The target is the Era-type G domain of the GTPase Era from Coxiella burnetii.

Target sequence: YCGYAAIIGRPNVGKSTLLNQLLEQKISITSRKPQTTRYQILGVKTFKDIQVIYVDTPGLHAGTERTINRYMNRTARGALRDVDAIVFVIEPHWESQDAWVLDNLKEIETPVFLVINKVDKIKNRAELLPLIEKVSSLYAFQKITPLSAKTGDQVGTLEQAVHQLMPE

Starting binder sequence: SELERLQQRHFQTLLDLIEEYHNVGMGIVNSGLSKAEKRKKLDELKAQFDEMKARNMPILSPAQKREIDRKVDEVYRKLFQ

Predicted structure:
């Protein structure tokens, strides 16, 4: 089993920290799947017979709110159609910039995991329940996972869910 | 069908809510709070979750309702024993 996963979201939601938790250390790439010009392979995570190739798309890491609007561009959406899973990362609140990212996903059939990052920073974790219900009404996410990329809390839950979508 | 898609959407919402209900509840169970304060916070959490369950259950198929009820019972036993 081997597939591609993209990580997306507005700036400063912790995408890089989550990538670091997911990628371990060494980049190990099988040469049998050709890379496209739309994205770079960042690394491979292997678990038993499952490989997840985490990718960077050129529009995902430009560092401004105007860059998020450009991410709504057709070229950026084309890159998201090419992956097997999308990991959409937010903070423990829903902002207008998150809604702009989501609008681009409504045209794409690729399964989307919503990650609510930085749960280590909230005092009352029960507040996540109404947030989960709210955002689940906005889009048919494959799964919503509150986690902390900083501490590693529930990152394994996300990985297991992503593994289930990887093709042979 | 549109009904099946709506059923699956609400079913997944409940699965996500149950998982976080469990996580929050276990955080309370494992806290340093007194037994009385833990009970109070768990009762409040359950009441909050029950409202969300009530909003999402009606559309589900009978099989989906049985699975949700089974998972809720499992969480209840872990939090309220």
């Amino acid at each position: 089993y081997c597939g591609y996963a993209a990580i997306i979201g507005r700036p400063n939601v912790g995408k890089s920290t989550l990538l670091n938790q997911l990628l371990e250390q060494k980049i190990s790439i099988t040469s049998r799947k050709p890379q496209t010009t739309r994205y770079q392979i960042l690394g491979v995570k292997t678990f038993k017979d499952i490989q997840v190739i985490y990718v960077d798309t050129p529009g995902l890491h430009a560092g401004t709110e105007r860059t998020i609007n450009r991410y709504m561009n057709r070229t950026a959406r084309g890159a998201l159609r090419d992956v097997d899973a999308i990991v959409f990362v937010i903070e423990p609140h829903w902002e207008s910039q998150d809604a702009w990212v989501l609008d681009n996903l409504k045209e794409i059939e690729t399964p989307v995991f919503l990650v609510i990052n930085k749960v280590d920073k909230i005092k009352n974790r029960a507040e996540l329940l109404p947030l989960i219900e709210k955002v689940s009404s906005l889009y048919a996410f494959q799964k919503i996972t509150p986690l902390s990329a900083k501490t590693g809390d529930q990152v394994g839950t996300l990985e297991q869910a992503v593994h289930q979508l990887m093709p042979e | 069908s549109e009904l099946e898609r709506l059923q699956q959407r609400h079913f997944q919402t409940l699965l996500d809510l149950i998982e976080e209900y469990h996580n929050v509840g276990m955080g309370i169970v494992n806290s340093g709070l007194s037994k009385a304060e833990k009970r109070k916070k768990l009762d409040e959490l359950k009441a909050q979750f029950d409202e969300m369950k009530a909003r999402n259950m009606p559309i589900l198929s009978p099989a989906q309702k049985r699975e949700i009820d089974r998972k809720v019972d499992e969480v209840y036993r872990k939090l309220f024993q």

Every structure and effect described here comes from computational prediction rather than measurement.

## Variant 1: D16Q

In the computational screen, D16Q is predicted to weaken binding. Asp16, on the binder's first helix, rests against target Ile144 and hydrogen-bonds to its backbone. Glutamine keeps both contacts and also reaches target Lys143. Among other shifts, binder Thr13 loses its hydrogen bond to target Ser136, which may contribute to the decline. The starting sequence remains the working design.

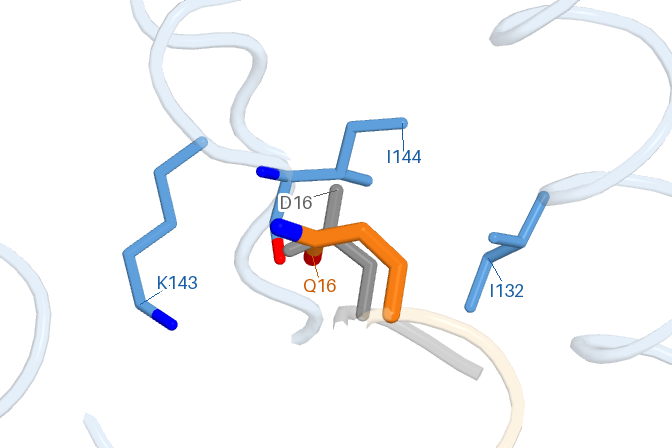
D16Q near target Ile132, Lys143 and Ile144, with the old side chain in gray, the new one in orange and target residues in blue. Dashes in these pictures mark polar contacts in a single prediction; only those that persist from model to model count as bonds in the text.

## Variant 2: M52R

When M52R is evaluated, it hurts modelled binding. Met52, on the binder's second helix, lies against target Leu129, Pro130 and Glu133. Arginine touches the same residues and adds a salt bridge to Glu133. Placing a charge beside nonpolar leucine and proline probably costs more than the bridge returns, and the swap is dropped.

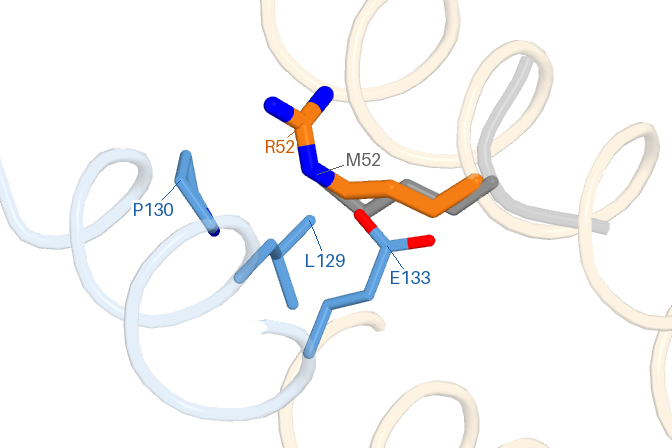
M52R beside target Leu129, Pro130 and Glu133.

## Variant 3: D50N

In terms of binding, D50N is expected to leave the binder on par with the working design. Neither aspartate nor asparagine makes lasting contact with the target from this second-helix position, so removing the charge plausibly matters little. The binder keeps Asp50.

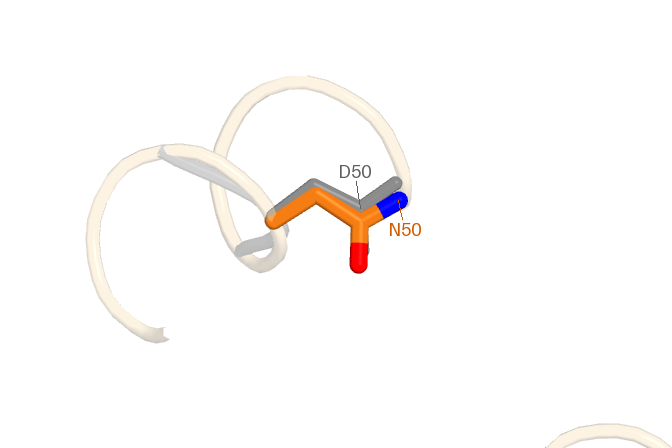
D50N, with no target residue near enough to be drawn.

## Variant 4: R9M

The screen predicts weaker binding for R9M. From the binder's first helix, Arg9 hydrogen-bonds to the backbone of target Ser136 and Ser137, at the end of a helix. Methionine's side chain cannot donate such bonds and instead leans on target Ala140, apparently a poor substitute. Arginine stays.

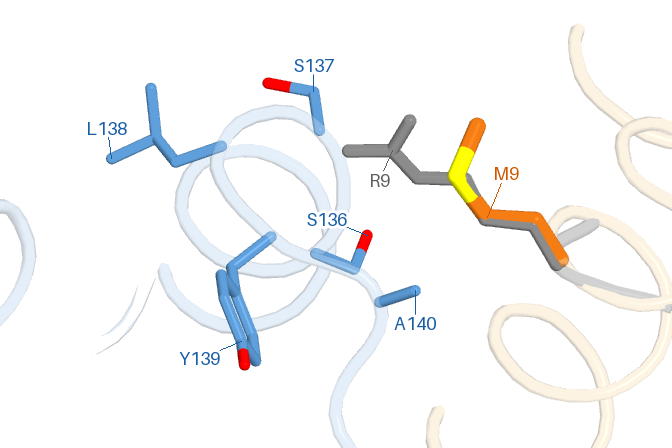
R9M with the target stretch from Ser136 to Ala140.

## Variant 5: Q12S

On evaluation, Q12S neither helps nor hurts predicted binding. Gln12, on the binder's first helix, sits against target loop residue Gln142, whereas the shorter serine only grazes that residue and its neighbour Phe141. The original contact therefore seems to contribute little. The swap is not carried forward.

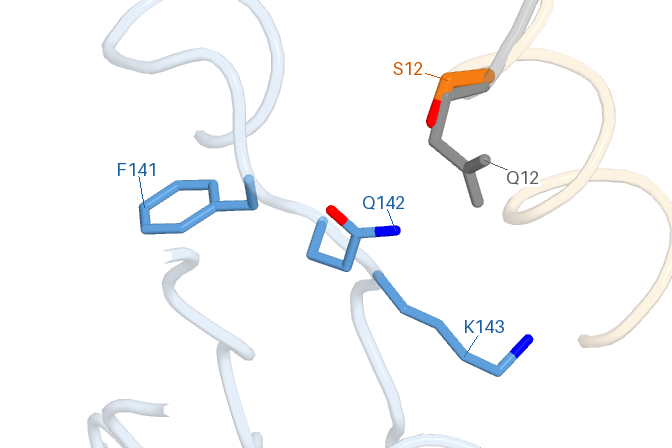
Q12S near target Phe141, Gln142 and Lys143.

## Variant 6: V24T

For binding the target, V24T is predicted to make the binder superior to the working design. Valine and threonine are similar in shape, and both meet target Arg125 and Ala126 from the binder's first helix. Binder Gln48 gains a contact with target Leu129, but the contacts at the swapped position do not explain the improvement. V24T joins the working design.

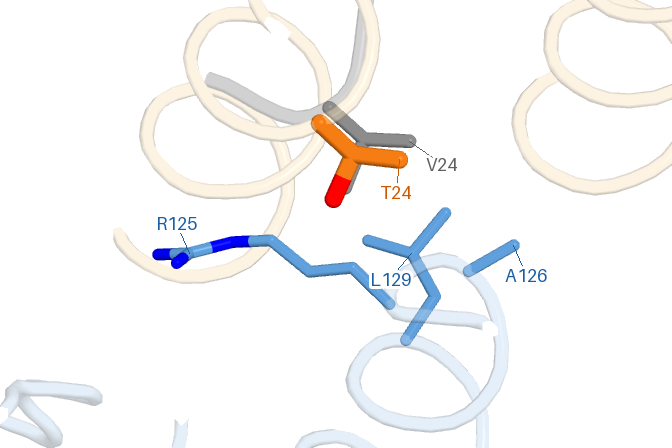
V24T beside target Arg125, Ala126 and Leu129.

## Variant 7: R9N

In the screen, R9N is computed to weaken binding. Asparagine only brushes target Ala140, and the bonds from binder Arg9 to the target backbone disappear. Gains elsewhere, including a salt bridge from binder Asp16 to target Lys143, do not make up the difference. Together with R9M, this suggests that the position needs both reach and hydrogen-bond donors. Arginine is retained.

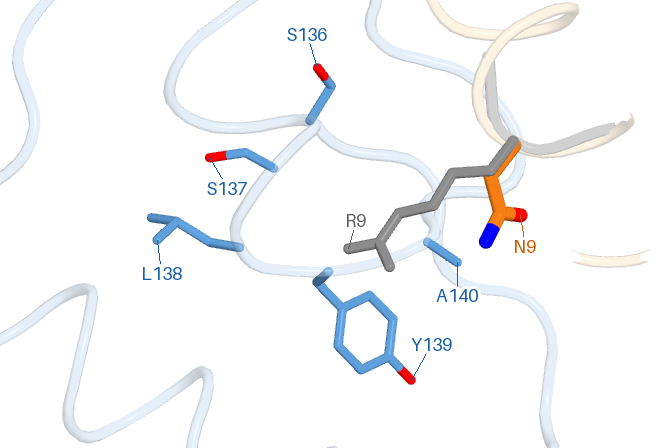
R9N with target Ser136, Ser137, Leu138, Tyr139 and Ala140.

## Variant 8: E20I

Evaluating E20I shows that it hurts predicted binding severely. Glu20, on the binder's first helix, forms a salt bridge with target Arg125 and nestles among target Leu128, Leu129, Ile132 and Pro146. With isoleucine, the complex cannot be modelled reliably, so there are no new contacts to compare.

Glutamate probably suits this site because its methylene groups lie along the nonpolar residues while its charged tip reaches the arginine. Nonpolar neighbours alone do not imply that a nonpolar side chain will fit. The binder keeps Glu20.

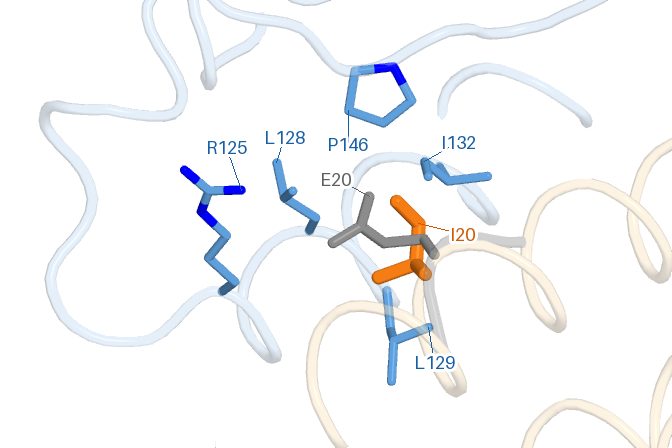
E20I among target Arg125, Leu128, Leu129, Ile132 and Pro146.

## Variant 9: M52I

With M52I, the binder is expected to bind better than the working design. Isoleucine covers the same target residues as methionine: Leu129, Pro130 and Glu133. Being branched and less flexible, it may settle on this largely nonpolar patch at a lower cost in conformational freedom. Elsewhere, binder Asp16 gains a salt bridge to target Lys143, while binder Gln48 leaves target Leu129. The working design now carries V24T and M52I.

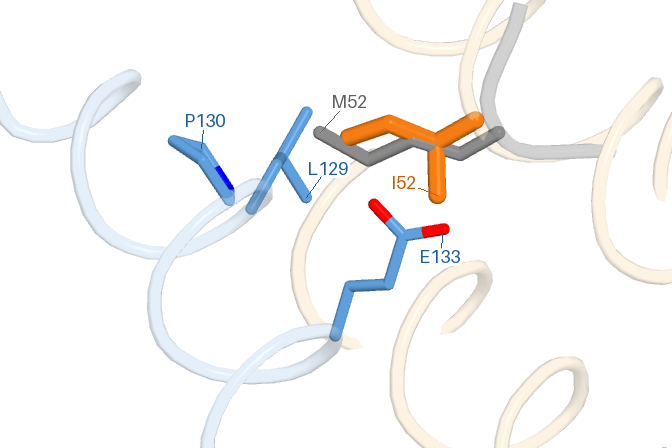
M52I against target Leu129, Pro130 and Glu133.

## Variant 10: T24I

The screen predicts essentially unchanged binding for T24I. Isoleucine keeps the contact with target Arg125 and trades target Ala126 for Leu129. Since a nonpolar side chain does about as well, threonine's hydroxyl is unlikely to be essential. Thr24 remains in the working design.

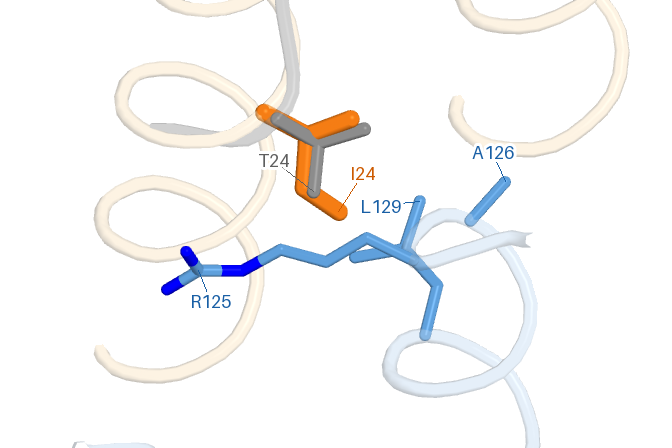
T24I near target Arg125, Ala126 and Leu129.

## Variant 11: I52Y

When evaluated, I52Y greatly hurts modelled binding. Tyrosine still touches target Leu129, Pro130 and Glu133, but other contacts rearrange: binder Leu45 leaves target Ala126, and binder Asp16 loses its salt bridge to target Lys143. The bulky ring may disturb how the binder sits. Across the side chains tried here, a compact nonpolar one seems to fit best, and isoleucine stays.

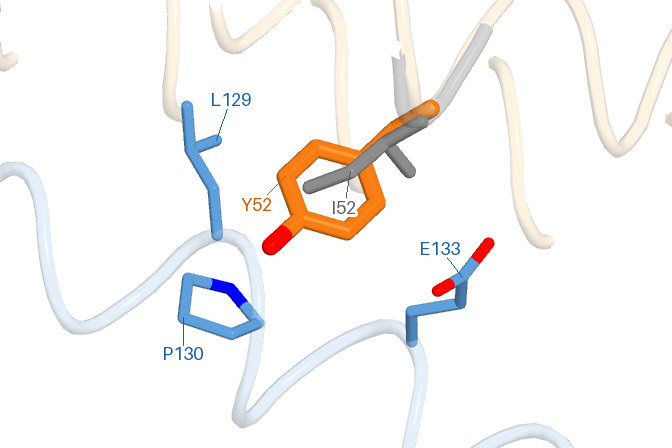
I52Y beside target Leu129, Pro130 and Glu133.

## Variant 12: D16F

In predicted binding, D16F leaves the binder level with the working design. Phenylalanine lies against target Lys143 and Ile144 but gives up aspartate's salt bridge and backbone hydrogen bond. Its broad ring may compensate, as may shifts elsewhere, including a new hydrogen bond from binder Thr24 to target Arg125.

A negative charge thus appears optional here, and charge loss alone cannot explain why glutamine fares worse. The working design keeps Asp16.

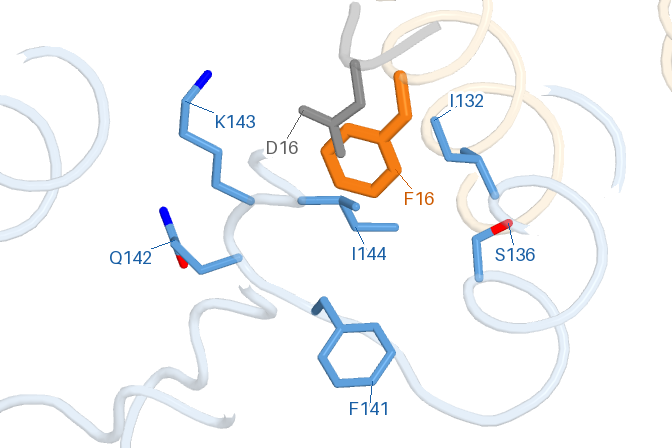
D16F with target Ile132, Ser136 and the stretch from Phe141 to Ile144.

## Variant 13: N56H

In the screen, N56H is predicted to strengthen binding slightly. Asn56, on the binder's second helix, hydrogen-bonds to target Glu133. Histidine preserves that bond and also presses against the glutamate, which could account for the small gain. N56H enters the working design.

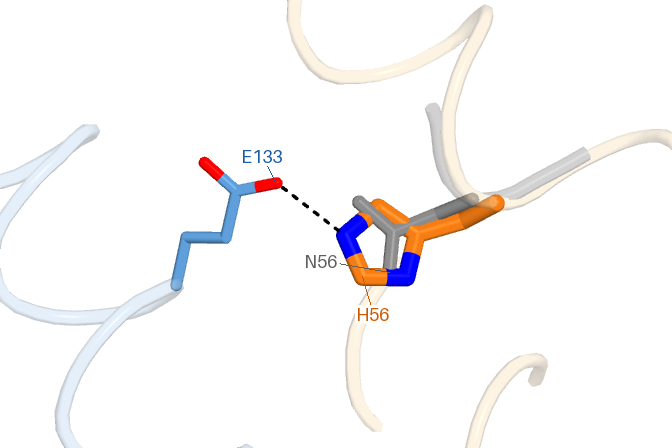
N56H next to target Glu133.

## Variant 14: Y21W

Evaluation of Y21W finds that it neither helps nor hurts computed binding. Tyr21, on the binder's first helix, only skims target Leu129, and the larger tryptophan does no more. Binder Thr24 loses its contact with target Ala126 at no evident cost. The swap is not kept.

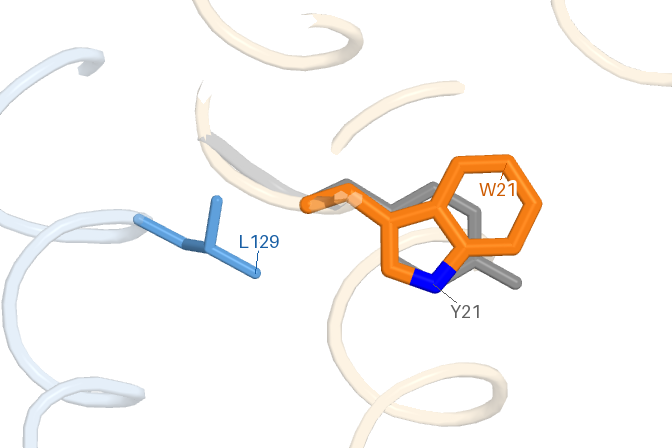
Y21W near target Leu129.

## The resulting design

The best design overall combines V24T, M52I and N56H. It is predicted to bind far better than the start, and its interface is modelled with confidence.

Final binder sequence: SELERLQQRHFQTLLDLIEEYHNTGMGIVNSGLSKAEKRKKLDELKAQFDEIKARHMPILSPAQKREIDRKVDEVYRKLFQ

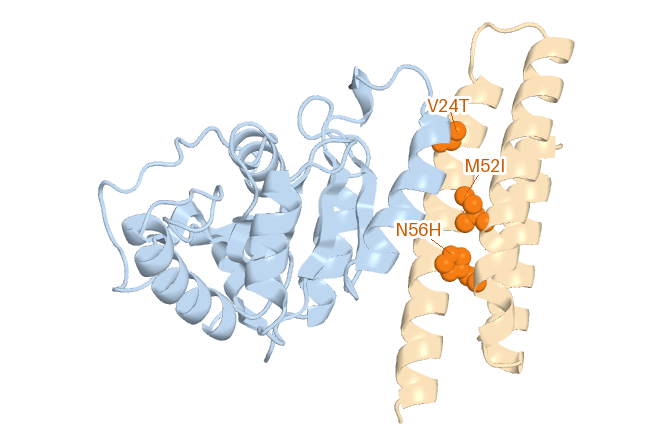
The whole final complex, with the target in pale blue, the binder in pale orange and the side chains changed by V24T, M52I and N56H as orange spheres.

## What this target wants

On the binder's first helix, the predictions favor Arg9, a long hydrogen-bond donor that reaches the backbone of target Ser136 and Ser137, and Glu20, which pairs with target Arg125 amid nonpolar residues. Binder position 24 does well with threonine or isoleucine, and position 16 with aspartate or phenylalanine.

On the second helix, they favor a compact nonpolar Ile52 over target Leu129 and Pro130, with a slight preference for binder His56 against target Glu133. Binder Leu17 adds nonpolar contact, and binder Glu19 and Arg55 form salt bridges with target Lys143 and Glu133 respectively, though no variant tests these three. Binder positions 12, 21 and 50 tolerate the swaps tried.

The predictions argue against methionine or asparagine at binder position 9, glutamine at 16 and arginine at 52, and most strongly against isoleucine at 20 and tyrosine at 52.